Interviewer: The target is the Death domain-containing protein from Amphimedon queenslandica.

Target sequence: TLTIKDLVDIIRVLKDGNFQTTKWLNLGLYLGLIHNDLKVIETNYPRDAERCLRECLAKWLTDDIEATWNKLTIAVGEVGETSVAEYIHV

Starting nanobody, numbered sequentially: QVQLQESGGGLVQAGGSLRLSCAASGSISSEDNMGWYRQAPGKEREFVAAIIYDGSTRYADSVKGRFTISRDNAKNTVYLQMNSLKPEDTAVYYCAVRVFSRGARRYWGQGTQVTVSS

This is the structural model for those sequences.
Amino acid sequence: TLTIKDLVDIIRVLKDGNFQTTKWLNLGLYLGLIHNDLKVIETNYPRDAERCLRECLAKWLTDDIEATWNKLTIAVGEVGETSVAEYIHV
Amino acid sequence: QVQLQESGGGLVQAGGSLRLSCAASGSISSEDNMGWYRQAPGKEREFVAAIIYDGSTRYADSVKGRFTISRDNAKNTVYLQMNSLKPEDTAVYYCAVRVFSRGARRYWGQGTQVTVSS
């Protein structure tokens, strides 16, 4: 189970796998976050996709008491980042 | 700490077969994913095959149907059966494991040379 302590590792893995940060909002939706919460993040950090991704993941890790690498991997695939999802595997 | 030891590489004629083994030791479990990459001279390291925690397998298109990955969880050992080998399969083959309990870090073996002659 992942928590906020794992945020740094998650960001490192996504960056190393070349995840497109502009897909952060759709990633948040597939992780189960509420659209209004994602819009607040976007409003607070306009045109800063890297920061929005970080805040989105932090919100997910705070809200989901059963956050896992598997859930993240599935969501990454759902936003069309199939090569990144396979990179997370191994 | 995680250590990986590859074996089974060598010289083989085209059309032949080899079986690679990789024994993992240290802090690793059956829930960690294991796989194989390869690197030919002057090329980037490329994905070959993986076996993930649910037992499902993944293969690069260039090896599908010829290579088979399997795992023995009791021995923490992953195998790559390479059939119908081609000269373009010549490379150093590296074992890899992704250890999710350690920040999803990826650990590498030292590599084993596979050379396929025509």

Designer: All structures and binding effects here are computed, not measured, and may be mistaken.

Interviewer: What does p.Ala96Ser do in the nanobody's CDR3?

Designer: It is predicted to be harmful. Alanine grazes the target's Val90, while serine finds no steady partner. The binder's Phe47 gains contact with Val90, but its Arg106 stops resting against target Tyr87. The starting design remains the current lead.

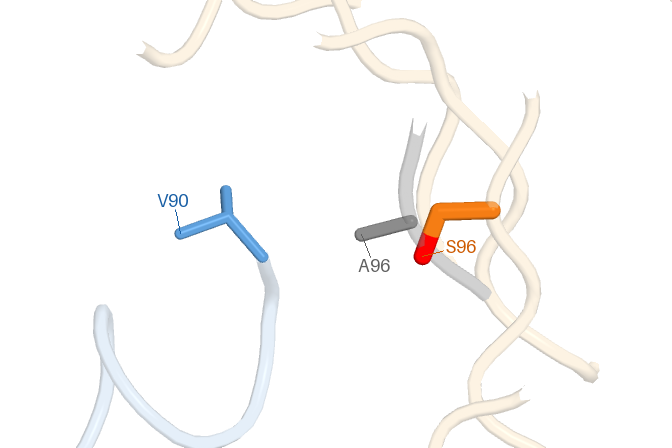
Binder p.Ala96Ser near target Val90, with the old side chain gray, the new one orange and target residues blue. Each close-up shows one of several predicted models, with close polar atoms joined by dashes; some don't hold up in repeat predictions, and the text doesn't count them.

Interviewer: How about p.Val99Asp with p.Arg106Gln, both in CDR3?

Designer: The pair is expected to enhance affinity and becomes the current lead. Gln106 keeps arginine's contact with target Tyr87 and its hydrogen bond to the Val90 backbone, and adds a hydrogen bond to Tyr87. Neither residue at 99 steadily touches the target. The new bond may help, but other contacts shift too, and neither substitution is isolated.

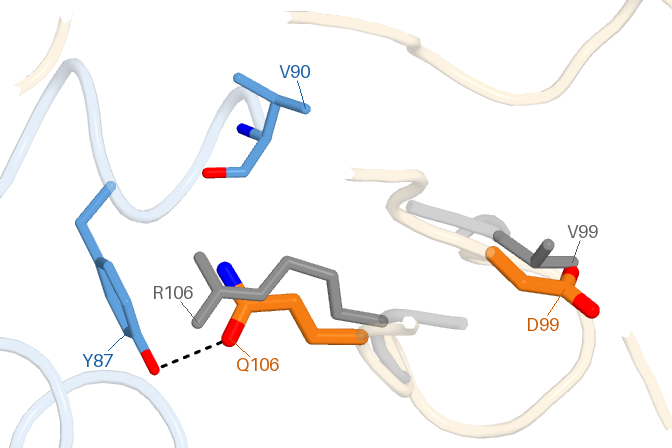
Binder p.Arg106Gln and p.Val99Asp, with target Tyr87 and Val90.

Interviewer: And p.Arg58Glu in CDR2 with p.Arg98Thr in CDR3?

Designer: Together they are predicted to be severely damaging, with no reliable placement on the target. In the lead, Arg58 forms a salt bridge with target Glu86, and Arg98 hydrogen-bonds to the backbone of Tyr87 and Ile88. Glutamate would probably repel Glu86, and threonine may be too short to reach that backbone.

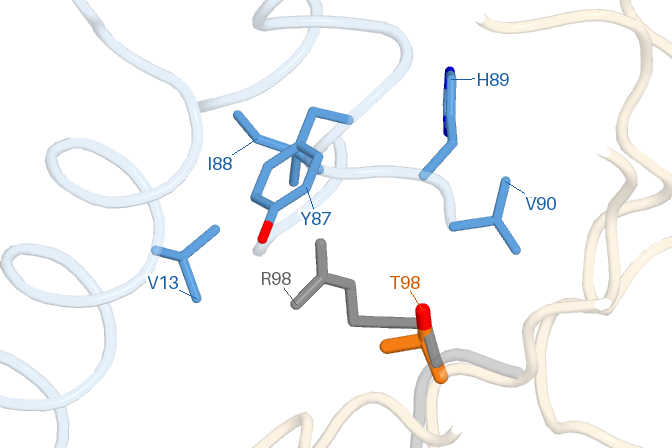
Binder p.Arg98Thr laid onto the earlier design's pose, with target Val13 and Tyr87 through Val90.

Interviewer: What about p.Asn33Lys in CDR1 and p.Ile52Thr in CDR2?

Designer: This is expected to be a far weaker binder, and its position is uncertain. Both original residues meet target His89: Asn33 bonds to its backbone and Ile52 lies against it. A long lysine and a smaller, polar threonine could each spoil that fit.

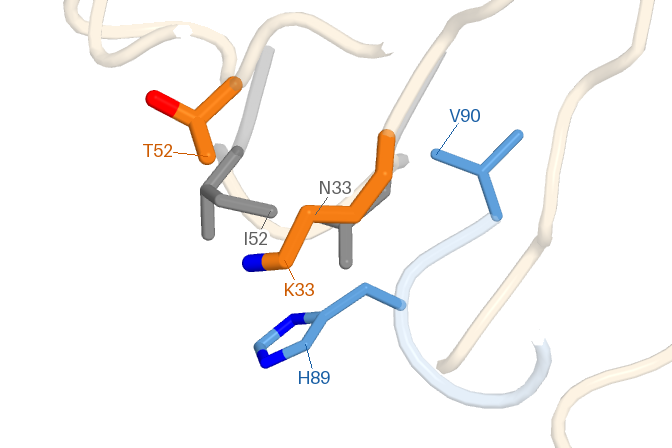
Binder p.Asn33Lys and p.Ile52Thr, with target His89 and Val90.

Interviewer: Suppose p.Gly35Ala in CDR1 accompanies p.Arg98His?

Designer: That is predicted to be highly deleterious, leaving no trustworthy complex. Gly35 just brushes target Val90, so a methyl group might crowd it. Histidine, like threonine, probably lacks Arg98's reach to the target backbone.

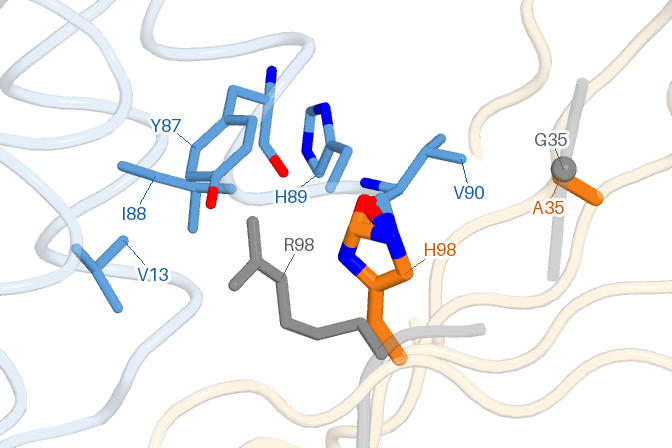
Binder p.Arg98His and p.Gly35Ala, with target Val13 and Tyr87 through Val90.

Interviewer: How do p.Ile52Val and p.Gln106Arg fare?

Designer: They are expected to reduce affinity, so the lead stands. Valine still touches target His89, but restoring arginine removes the hydrogen bond to Tyr87. That fits a preference for glutamine at 106, although the smaller valine may contribute.

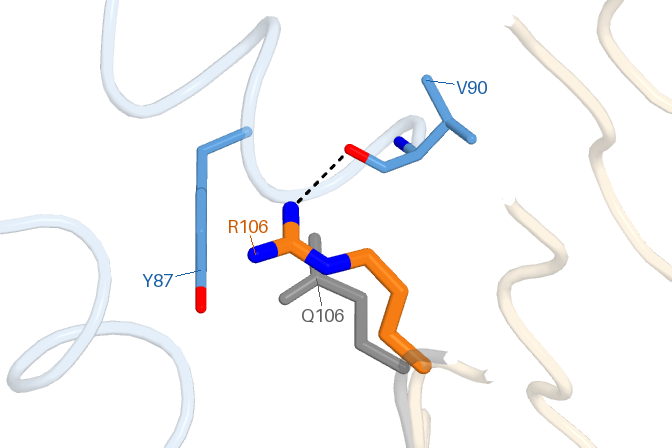
Binder p.Gln106Arg, with target Tyr87 and Val90.

Interviewer: What happens with p.Ala96Ser alongside p.Gly103Arg in CDR3?

Designer: The combination is predicted to be advantageous, and both enter the current lead. Arg103 retains glycine's backbone hydrogen bond to target Arg12, while its side chain lies along Asp9 and forms a salt bridge with it. Ser96 now bonds to the Val90 backbone. Serine alone was unfavorable in the starting design, so its value may depend on its surroundings, or arginine may outweigh it.

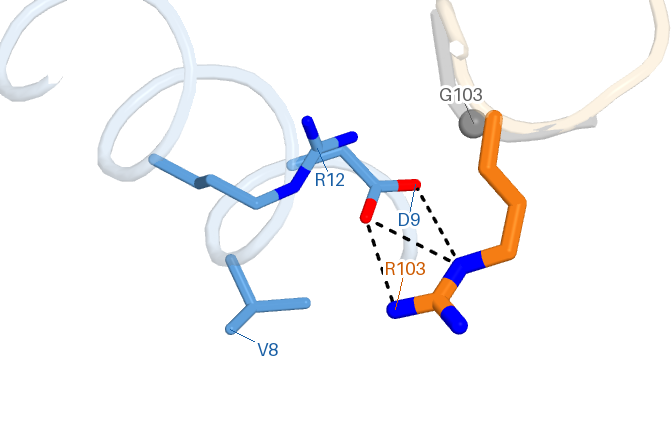
Binder p.Gly103Arg, with target Val8, Asp9 and Arg12.

Interviewer: And p.Ile52Leu with p.Phe100Leu in CDR3?

Designer: Those are predicted to be very harmful, and the binder finds no dependable position. The lead's Phe100 nestles against target Trp69 and Ile88, where leucine would offer less surface and no aromatic ring. Leucine at 52 also changes the branching beside target His89. Shape may matter as much as hydrophobicity.

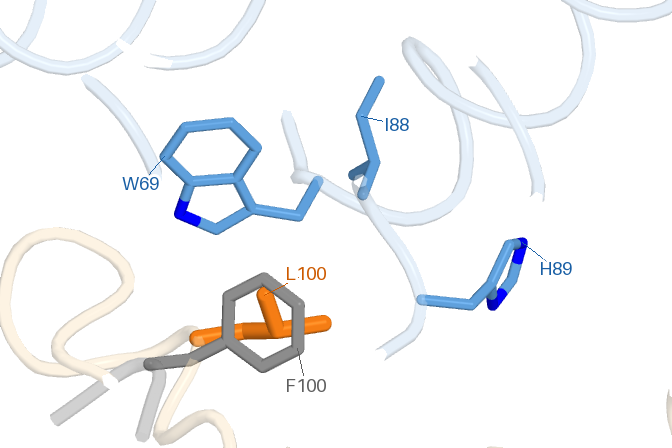
Binder p.Phe100Leu, with target Trp69, Ile88 and His89.

Interviewer: What of p.Ala50Leu in CDR2 with p.Gln106Phe?

Designer: Affinity is expected to fall sharply, with no convincing binding arrangement. Ala50 sits against target Val90, perhaps leaving little room for leucine. Phenylalanine's side chain cannot supply the hydrogen bonding that glutamine offers around Tyr87 and Val90.

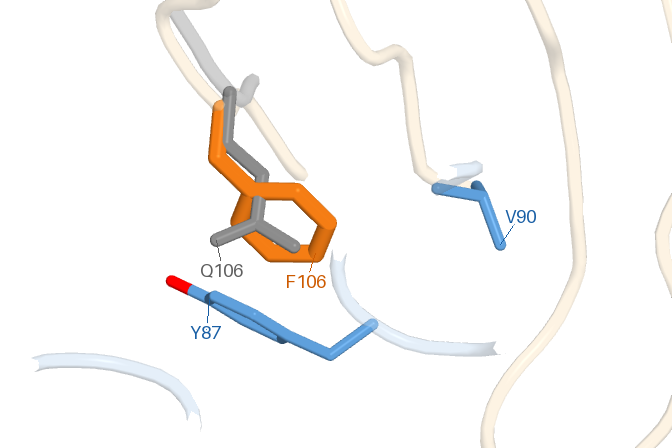
Binder p.Gln106Phe, with target Tyr87 and Val90.

Interviewer: How about the CDR3 neighbors p.Arg103Tyr and p.Ala104Phe?

Designer: They are predicted to be strongly deleterious, and the modelled complex is unreliable. Tyrosine lacks the charge to pair with target Asp9, and phenylalanine puts a large ring where alanine touches Trp69. Their separate effects are unknown.

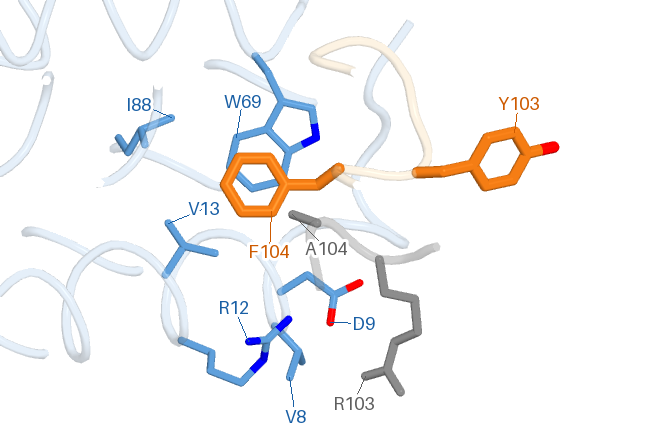
Binder p.Ala104Phe and p.Arg103Tyr, with target Val8, Asp9, Arg12, Val13, Trp69 and Ile88.

Interviewer: What does p.Arg103Asn do alone?

Designer: It is expected to make a much weaker binder. Asparagine still touches target Asp9 and keeps the backbone bond to Arg12, but the salt bridge disappears. The binder's Arg58 also loses its hold on Glu86 and His89. This suggests that Arg103's charge pairing helps steady the wider interface.

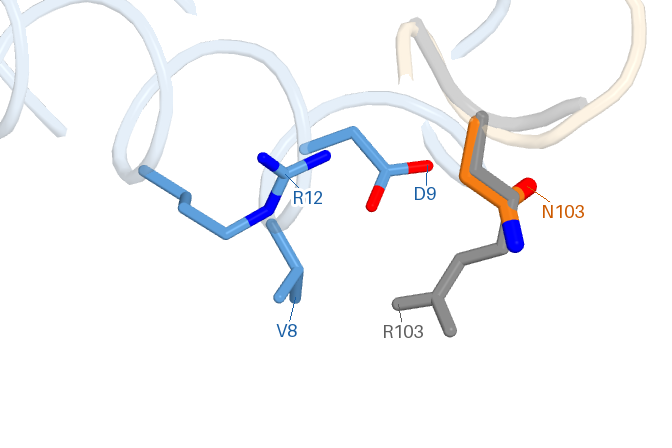
Binder p.Arg103Asn, with target Val8, Asp9 and Arg12.

Interviewer: And p.Arg98Gly by itself?

Designer: It is predicted to be profoundly damaging, with no credible placement. Glycine removes the side chain that bonds to the target's Tyr87 and Ile88 backbone and touches His89 and Val90. Those interactions appear to outweigh Arg98's closeness to the like-charged target Arg12, though glycine could also loosen the loop.

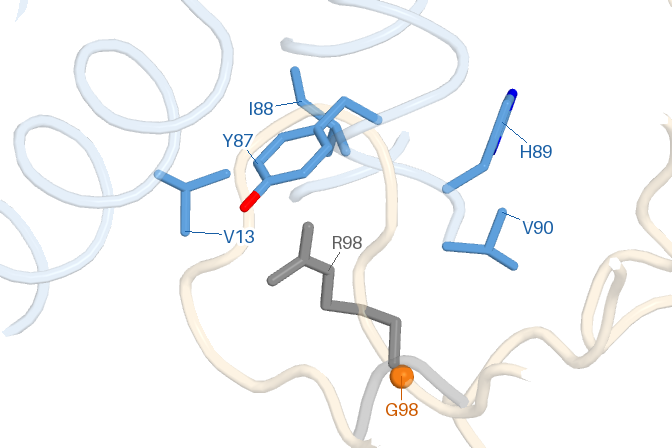
Binder p.Arg98Gly laid onto the earlier design's pose, with target Val13 and Tyr87 through Val90.

Interviewer: What about p.Val97Met in CDR3?

Designer: It is predicted to be beneficial and joins the current lead. Neither valine nor methionine makes steady contact with the target, and the binder's Arg98 stops leaning on His89. The contacts do not explain the gain.

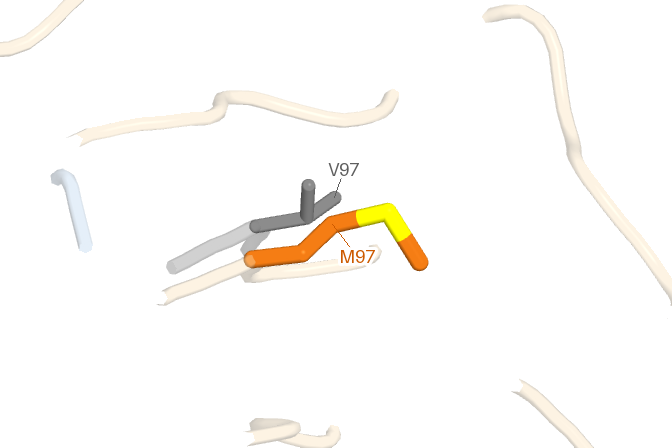
Binder p.Val97Met, with no target residue close enough to draw.

Interviewer: How does p.Arg58Leu combine with p.Arg103Lys?

Designer: The two are expected to reduce affinity and are not kept. Leu58 still touches target His89 but gives up the salt bridge to Glu86. Lys103 keeps the Asp9 contact and the backbone bond to Arg12, yet forms no salt bridge. Positive charge alone may be insufficient there, since arginine has a longer reach and a broader charged tip.

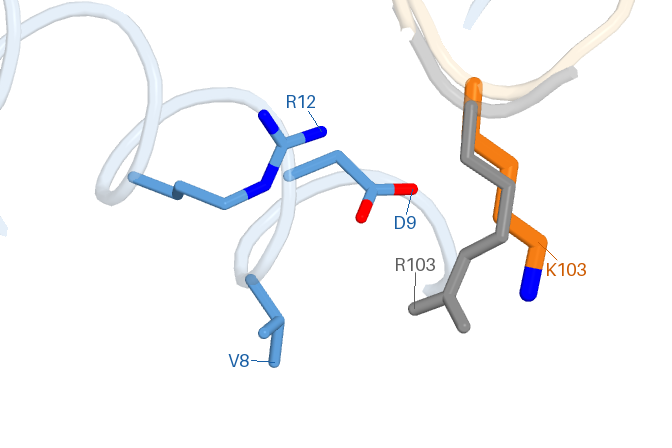
Binder p.Arg103Lys, with target Val8, Asp9 and Arg12.

Interviewer: And p.Ser96Pro with p.Phe100Pro?

Designer: This candidate is predicted to be extremely harmful, with no well-defined complex. It loses the hydroxyl that bonds to target Val90 and the ring that covers Trp69 and Ile88. The prolines could also distort CDR3.

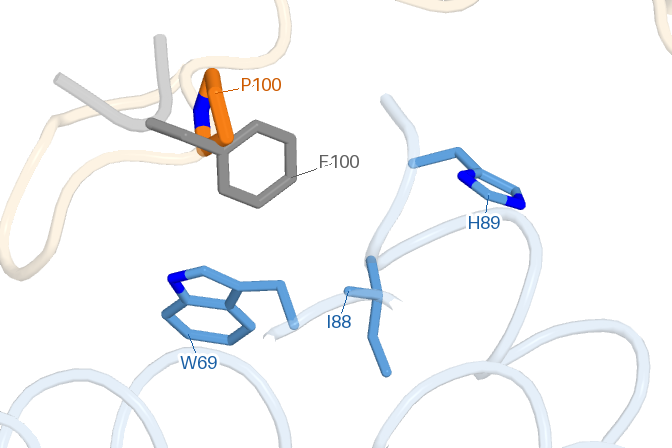
Binder p.Phe100Pro laid onto the earlier design's pose, with target Trp69, Ile88 and His89.

Interviewer: What comes of p.Ser96Val with p.Ala104Trp?

Designer: A weaker binder is expected, so the lead is unchanged. Tryptophan keeps alanine's contact with target Trp69, reaches Val13 and bonds to the Ile88 backbone. However, Val96 touches Val90 without serine's hydrogen bond, and the binder's Arg58 loses its salt bridge to Glu86. The local gains apparently fail to offset these losses.

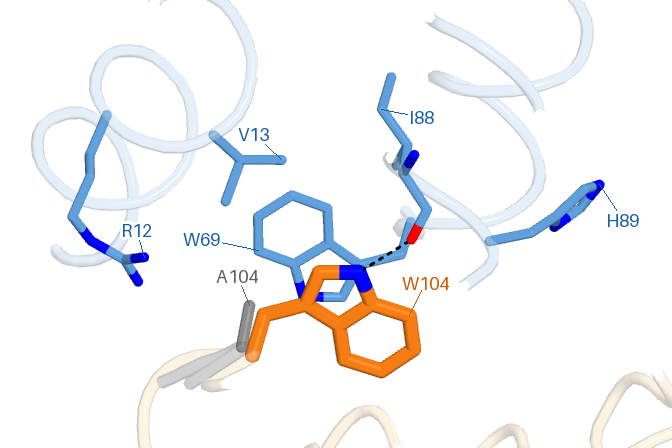
Binder p.Ala104Trp, with target Arg12, Val13, Trp69, Ile88 and His89.

Interviewer: Which design comes out best overall?

Designer: The one carrying p.Ala96Ser, p.Val97Met, p.Val99Asp, p.Gly103Arg and p.Arg106Gln. It is expected to be a far stronger binder than the start, and its interface is modelled with confidence.

Final sequence: QVQLQESGGGLVQAGGSLRLSCAASGSISSEDNMGWYRQAPGKEREFVAAIIYDGSTRYADSVKGRFTISRDNAKNTVYLQMNSLKPEDTAVYYCSMRDFSRRARQYWGQGTQVTVSS

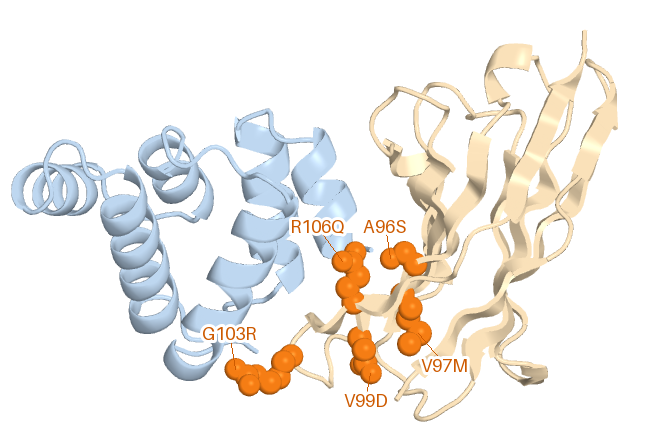
The final complex, with the target pale blue, the binder pale orange and side chains that differ from the start as orange spheres.

Interviewer: What does this target want from a binder?

Designer: The predictions favor a grip on the target's Glu86 through Val90, largely through backbone hydrogen bonds. The binder's Arg98 bonds to Tyr87 and Ile88, Asn33 to His89, and Ser96 and Gln106 to Val90, with Gln106 also engaging Tyr87. Arginines at 58 and 103 pair with target Glu86 and Asp9. Nonpolar support comes from the binder's Phe100 and small Ala104 at Trp69, Ile52 at His89, and Tyr37, Phe47 and Ala50 around Val90.

The clearest things to avoid are removing the Arg98 side chain and losing Arg103's salt bridge, each shown by a single substitution. Paired changes also caution against replacing Arg58 or Phe100, adding bulk at 35, 50 or 104, and putting prolines into CDR3.